# Reshaping a nanobody against a Bacteroidales helix-turn-helix protein

A tyrosine sits where a helix gives way to a loop, amid leucines and alanines. It marks the site explored here, on an HTH cro/C1-type domain-containing protein from Bacteroidales. Every structure and outcome below was computed, and no binding was measured.

Target sequence: MGHIEEVAARLKGLREALGLSVADVCAACGIEENKYTAYEQGTTGIPVSTAKRIAEAYGVEIMALLFGEEPKMNSYYITRKGSGETVERRDWYKYQSLAAGFSNRKMEPFLVTVQPNPTAEVHLSSHDGQEFNYVEQGVMELHIDGKIMTLNAGDTIMFDARRPHGMRSVGDKELKFVAVII

Starting nanobody: QVQLVESGGGLVQAGDSLRLSCAASGRTLSLYPMGWFRQALGKEREFVAVINRSGDSTYYTDSVKGRFTISRDNAKNTVYLQMNSLKPEDTAVYYCARSRYLLLRSNLRESDVKYWGQGTQVTVSS

Modelled complex:
């Protein structure tokens, strides 16, 4: 809960420092006011795709928004197994940045871990850019633009992230996949 | 759709003053930093000045500091560049620019600009 509250405080602080209303930020970012209000109040964690849109609108790095840290390296950055910086966490899923310390990233690589829940409601989102997924473990049920497909370990997909998309973990093991978002 | 229209350019003598205006269509000017760039004949377009939404933060290229003042009137959806003590090296086409980003930290680069005006000529004779 501290991470969600820290992000909420940064969102509110940034908006207020610029003298912007909630309506102003939502219009600039393309975000519904009731959802944005929940993020600013710290009652709901902000999805990575939404954080990306907000970061882009302000002109800040997504990691600075999520953690308040500036990236330090510009030639290479190694993330050891298990050491990815957690950027979003719920009881049933986790996003970890695989390149948090690499400055000026043109792509955002994440390791996504999702607990099995084949009856979970799939929440759809969209954003500018493209997404590439590589399934390391488990079984992903992927929903894109009204189509439903299953990805097994070793499978990949590349898609236009502007189409509504979402997924759930439908196997016996926790789902792990690499998501590269640009 | 945003359109930026500059006015106030012209031919003046060294030491004179001019005031440039940039009027924006639509609502976007009041939310975003606004700036000015200029392009002299045969040169690349260079940053001149930028002002944030509230008007309390400004940046200028070194060659114009103390002589040029950027300001804005959000109610009129207009940004201004007051140019005093003009020199022949200030001769250029001046472009109004709207930042791509809500936050202003420093001088704008061309890559930070979302919308450009068509430009207005300022010519300073000796």
């Amino acid at each position: 809960m501290g991470h969600i509250e820290e992000v909420a405080a940064r969102l509110k602080g940034l908006r207020e420092a610029l003298g912007l209303s909630v309506a102003d930020v939502c219009a600039a970012c393309g975000i519904e006011e009731n959802k944005y209000t929940a993020y600013e109040q710290g009652t709901t964690g902000i999805p990575v795709s939404t954080a990306k849109r907000i970061a882009e609108a302000y002109g800040v790095e997504i990691m600075a928004l999520l953690f308040g840290e500036e990236p330090k390296m510009n030639s290479y950055y190694i993330t050891r197994k298990g050491s990815g910086e957690t950027v979003e966490r719920r009881d049933w899923y986790k996003y970890q940045s695989l390149a948090a310390g690499f400055s000026n990233r043109k792509m955002e690589p994440f390791l996504v871990t999702v607990q099995p829940n084949p009856t979970a409601e799939v929440h759809l989102s969209s954003h500018d850019g493209q997404e590439f997924n590589y399934v390391e473990q488990g079984v992903m049920e992927l929903h894109i633009d009204g189509k439903i497909m299953t990805l097994n370990a070793g499978d990949t997909i590349m898609f236009d992230a502007r189409r509504p998309h979402g997924m759930r973990s439908v196997g016996d093991k926790e789902l792990k996949f690499v998501a590269v978002i640009i | 759709q945003v359109q930026l229209v500059e006015s106030g350019g012209g031919l003046v003598q060294a030491g004179d003053s001019l005031r440039l205006s940039c009027a924006a269509s639509g609502r976007t000017l009041s939310l975003y930093p606004m700036g000015w760039f200029r392009q002299a004949l045969g040169k690349e377009r260079e940053f001149v000045a930028v002002i944030n939404r509230s008007g309390d933060s400004t940046y200028y290229t070194d060659s114009v500091k103390g002589r040029f003042t950027i300001s804005r009137d959000n109610a009129k959806n207009t940004v201004y560049l007051q140019m005093n003590s003009l020199k022949p090296e200030d001769t250029a086409v001046y472009y109004c620019a709207r930042s791509r980003y809500l936050l202003l930290r420093s001088n704008l680069r061309e890559s930070d600009v979302k919308y450009w005006g068509q430009g207005t000529q300022v010519t300073v004779s000796s």

Numbering runs sequentially along each chain, without an antibody scheme. All changes were made in the binder, and each round was compared with the best so far, called the working design.

## Round 1: R53G+Y101H

The binder's Arg53, in CDR2, hydrogen-bonded to the backbone of target Leu18 and Gly19, lay against Leu20 and formed a salt bridge with Asp24. Its Tyr101, in CDR3, rested on target Tyr58 and Gly59. The pair seemed to hurt predicted binding badly. No reliable pose emerged, though glycine clearly had no side chain to replace arginine's contacts.

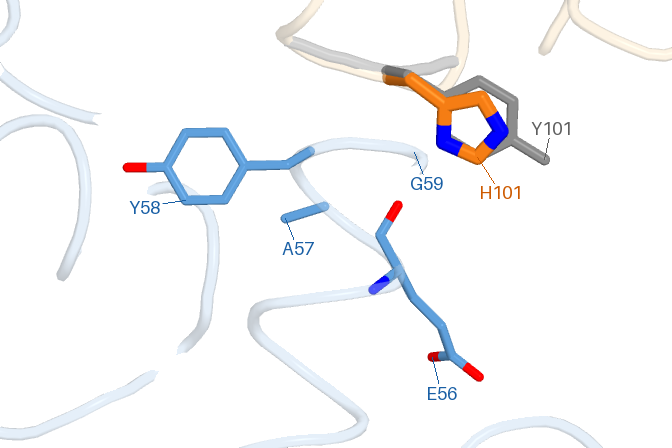
Y101H beside target Glu56, Ala57, Tyr58 and Gly59, with the old side chain gray, the new one orange and target residues blue. Only one of the repeated predictions is pictured each time, with dashes for its possible hydrogen bonds; some don't hold up in repeat predictions, and the text doesn't count them.

## Round 2: R53S+Y101R

The same two binder residues became serine and arginine. Computationally, this variant bound far less favorably than the working design. Its placement was uncertain; serine was probably too short to reach as Arg53 had.

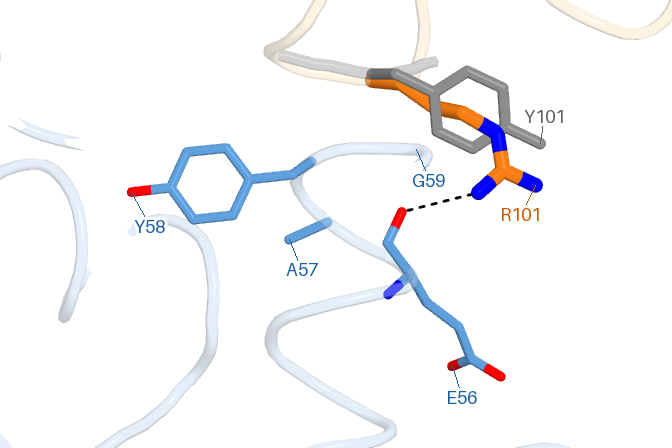
Y101R near target Glu56 through Gly59.

## Round 3: L31E+Y101I

The binder's Leu31, in CDR1, leaned on target Leu20 and Asp24, and was replaced along with Tyr101. The result was a far weaker predicted hit, without a dependable pose. Glutamate may have been repelled by Asp24, although isoleucine could share the blame.

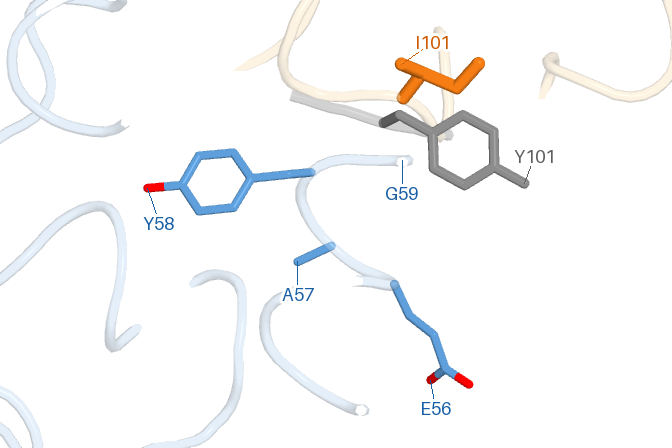
Y101I, overlaid on the earlier pose, near target Tyr58 and Gly59.

## Round 4: R53D+Y101Q

The binder's salt-bridging Arg53 became acidic, while glutamine replaced the ring lying on target Tyr58. Modelled binding was severely impaired. The complex could not be placed convincingly, perhaps because aspartate put a like charge near target Asp24.

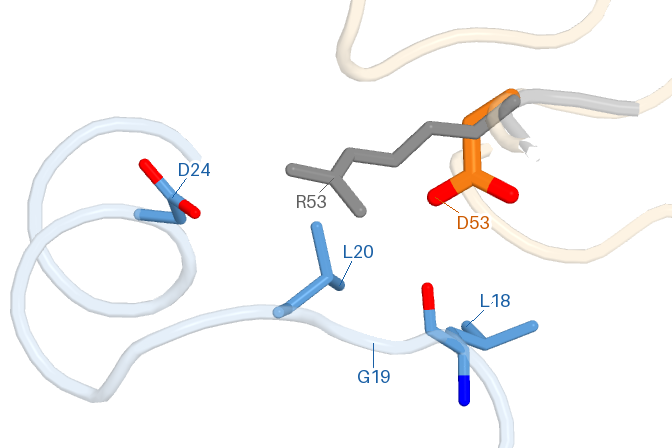
R53D, overlaid on the earlier pose, with target Leu18, Gly19, Leu20 and Asp24.

## Round 5: Y32M+R53I

The binder's Tyr32, in CDR1, only grazed target Ala28, whereas Arg53 gripped the stretch from Leu18 to Asp24. Replacing both appeared very harmful to predicted binding. No trustworthy pose remained, possibly because isoleucine's side chain cannot donate hydrogen bonds.

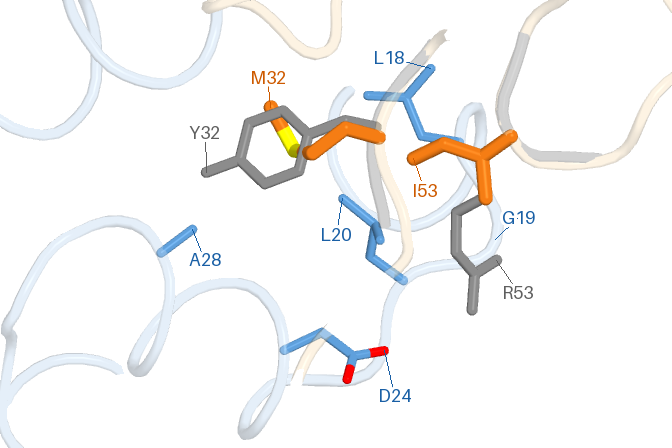
Y32M+R53I, overlaid on the earlier pose, with target Leu18, Leu20, Asp24 and Ala28.

## Round 6: R53T+R100A

Arg53 was changed again, alongside the binder's CDR3 Arg100, which just brushed target Ala57. Computed binding compared unfavorably with the working design. Ala100 still brushed Ala57, but Thr53 only skimmed target Leu18 and Leu20. The lost hydrogen bonds and salt bridge were the likelier cause.

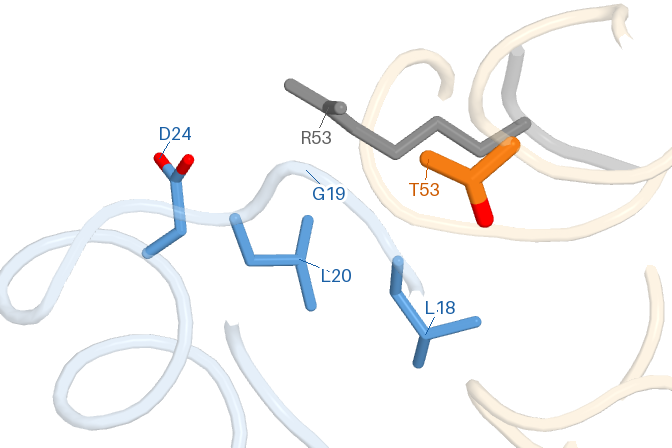
R53T with target Leu18, Gly19, Leu20 and Asp24.

## Round 7: Y101D+R105A

In the binder's CDR3, Tyr101 covered target Tyr58 and Gly59, while Arg105 lightly touched Gly59 and Val60. This variant was a much weaker predicted hit. With no credible pose, contacts could not explain the loss.

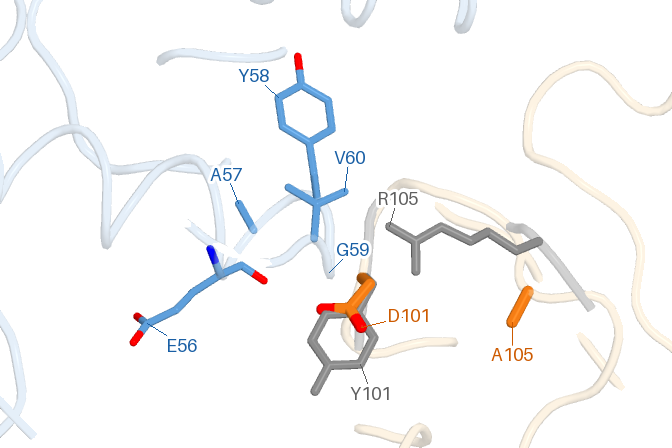
Y101D+R105A, overlaid on the earlier pose, along target Glu56 through Val60.

## Round 8: L31T+Y101N

Smaller polar residues replaced the binder's Leu31, against target Leu20 and Asp24, and Tyr101, against Tyr58 and Gly59. The changes impaired modelled binding. Both newcomers kept the same partners, so perhaps they simply buried less surface. The starting nanobody remained the working design.

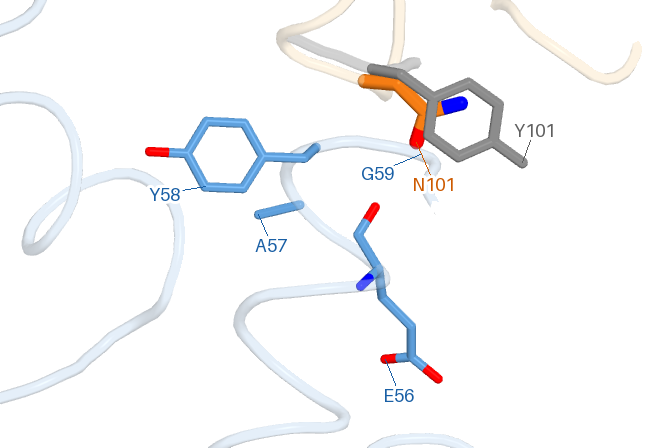
Y101N beside target Glu56 through Gly59.

## Round 9: L31I+L103I

The binder's CDR3 Leu103 nestled against target Leu18 and made a backbone-to-backbone hydrogen bond with Tyr58. It and Leu31 both became isoleucine. The pair seemed to help predicted binding and was carried forward.

Ile31 retained target Leu20 and Asp24, while Ile103 kept its contacts and added packing against Tyr58. Isoleucine branches closer to the backbone than leucine, which may have suited this hydrophobic patch, though neither change was tested alone.

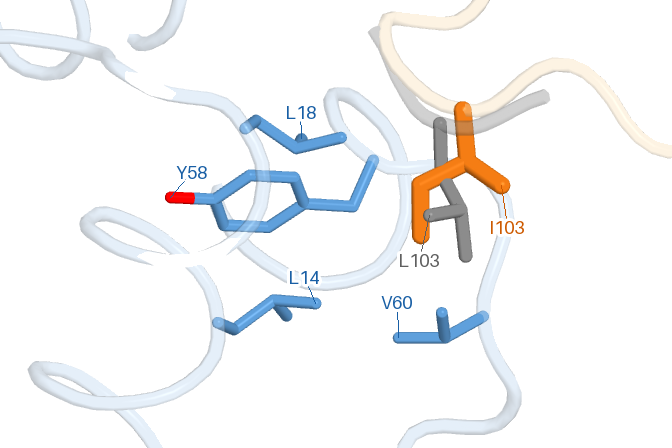
L103I among target Leu14, Leu18, Tyr58 and Val60.

## Round 10: I31T+I103R

Both new isoleucines were replaced, Ile31 beside target Leu20 and Asp24, and Ile103 against Leu18 and Tyr58. Computationally, the variant bound far worse than the working design.

Thr31 kept its partners. Arg103 touched target Leu18 and Val60 but lost both the packing and the backbone bond to Tyr58. The binder's Leu102 gained contact with Ala28, while its Arg105 lost a hydrogen bond to Gly59 present in the working design. A long, charged side chain probably fitted poorly among these nonpolar residues.

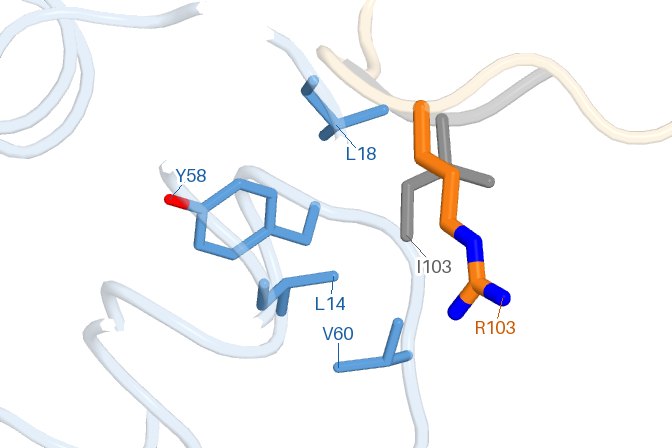
I103R among target Leu14, Leu18, Tyr58 and Val60.

## Round 11: Y101H+R105I

The binder's Tyr101 lay on target Gly59, whose backbone accepted a hydrogen bond from Arg105. Changing both gave a far weaker predicted hit. His101 bonded to the backbone of target Glu56 and contacted Tyr58 and Gly59, but Ile105 found no stable partner and the pose shifted. Arg105 may have been steadying the loop.

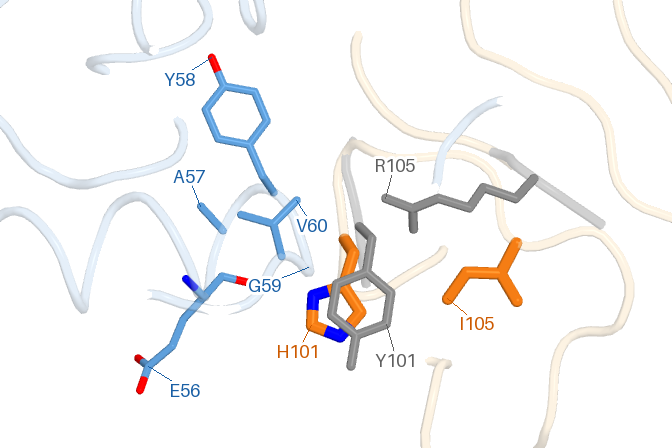
Y101H+R105I along target Glu56 through Val60.

## Round 12: L102F+R105Q

The binder's CDR3 Leu102 sat among target Leu20, Ala57 and Tyr58, with a backbone-to-backbone hydrogen bond to Ala57. Replacing it and the Gly59-bonded Arg105 sharply impaired modelled binding. No reliable pose was found. Phenylalanine may have been too bulky, and glutamine too short.

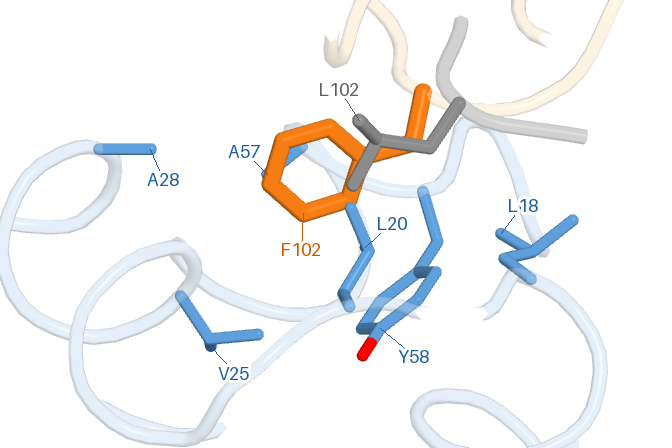
L102F surrounded by target Leu18, Leu20, Val25, Ala28, Ala57 and Tyr58.

## Round 13: L29S+Y32W

In the binder's CDR1, Leu29 had no consistent target contact and Tyr32 only grazed target Ala28. These changes appeared to help predicted binding and joined the working design. Ser29 likewise had no steady partner, but Trp32 settled onto Ala28. The larger ring plausibly closed a gap over that small side chain, although an indirect effect of serine could not be excluded.

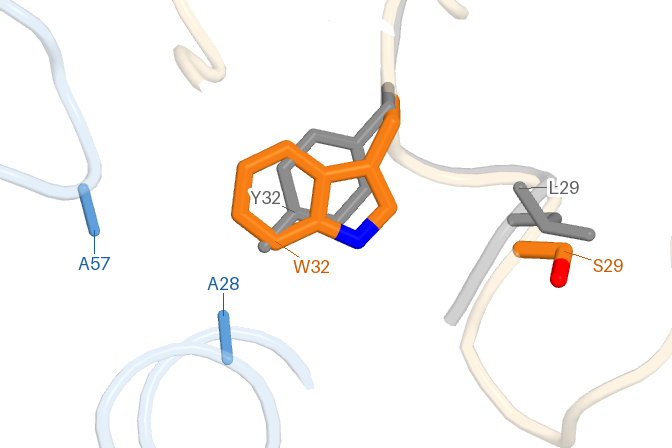
L29S+Y32W with target Ala28 and Ala57.

## Round 14: R100I+L102T

The binder's Arg100 skimmed target Glu56 and Ala57, while Leu102 remained lodged among Leu20, Ala57 and Tyr58. Computed binding with both replaced fell far below the working design's. The pose was uncertain, but smaller, polar threonine may have underfilled leucine's space.

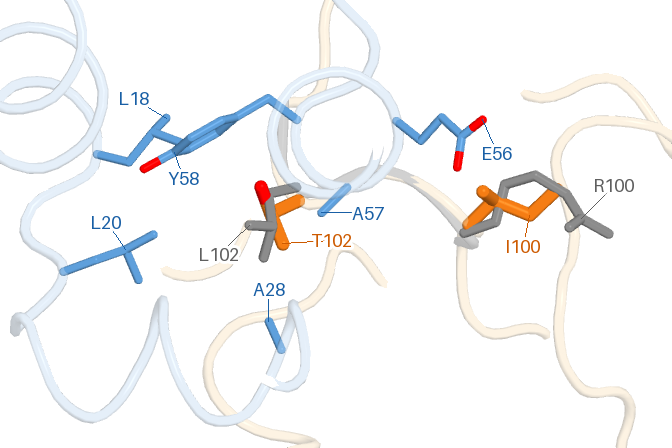
R100I+L102T, overlaid on the earlier pose, with target Leu20, Glu56, Ala57 and Tyr58.

## Round 15: W32Y+Y101H

The binder's Trp32, on target Ala28, reverted to tyrosine, and Tyr101, on Gly59, became histidine. This was a weaker predicted hit. His101 again bonded to the target's Glu56 backbone and touched Tyr58 and Gly59, but Tyr32 hardly reached Ala28. That looser contact was the likelier cost.

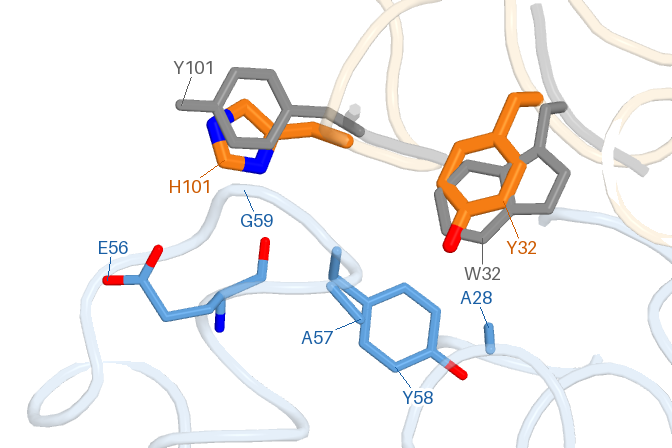
W32Y+Y101H with target Ala28 and Glu56 through Gly59.

## Round 16: R53H+Y101H

By now the binder's Arg53 bonded to the backbone of target Leu18 and Gly19 and touched Leu20, without its original salt bridge. Tyr101 rested on Gly59. Two histidines here improved modelled binding and were kept.

His53 lay against target Leu18 and hydrogen-bonded to its backbone, while His101 bonded to the Glu56 backbone and packed against Tyr58 and Gly59. Histidine's compact ring can pack and donate a hydrogen bond at once, which may have suited both spots. Y101H had also appeared in three losing pairs, so its value probably depended on the accompanying residues.

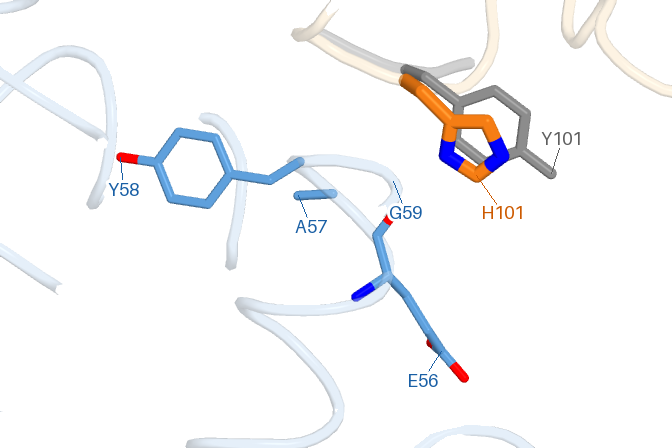
Y101H beside target Glu56, Ala57, Tyr58 and Gly59.

## The final design

The best design carried L29S+L31I+Y32W+R53H+Y101H+L103I. It was predicted to bind far better than the start, with a confidently modelled interface.

Final sequence: QVQLVESGGGLVQAGDSLRLSCAASGRTSSIWPMGWFRQALGKEREFVAVINHSGDSTYYTDSVKGRFTISRDNAKNTVYLQMNSLKPEDTAVYYCARSRHLILRSNLRESDVKYWGQGTQVTVSS

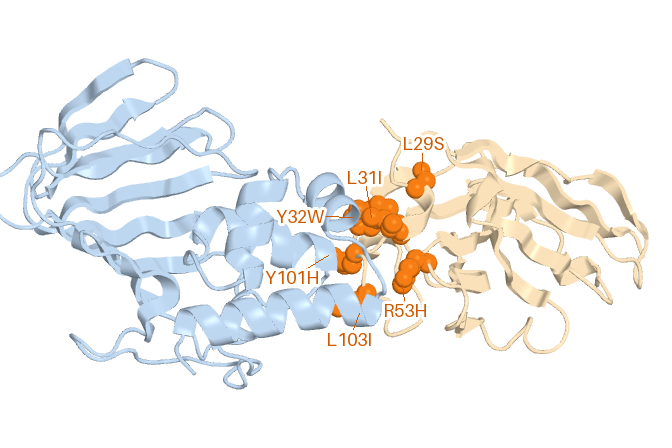
The whole final complex, with the target pale blue, the binder pale orange and side chains differing from the start as orange spheres.

## What this target wants from a binder

The predictions favor a CDR3 that follows the target backbone from Glu56 to Gly59. Binder Leu102 and Ile103 form the core, bonding backbone to backbone with target Ala57 and Tyr58 while their medium-sized aliphatic side chains cover Leu18, Leu20 and Tyr58. On either side, binder His101 and Arg105 donate hydrogen bonds to the Glu56 and Gly59 backbones.

Outside CDR3, the models prefer an aliphatic residue at binder position 31 against target Leu20 and Asp24, a large ring at 32 over Ala28, and histidine or arginine at 53 to reach the Leu18 backbone.

They argue against acidic residues near target Asp24, small or purely aliphatic residues at binder position 53, phenylalanine or threonine at 102, arginine at 103, and removing Arg105. Since every change came with a partner, each preference remains an inference.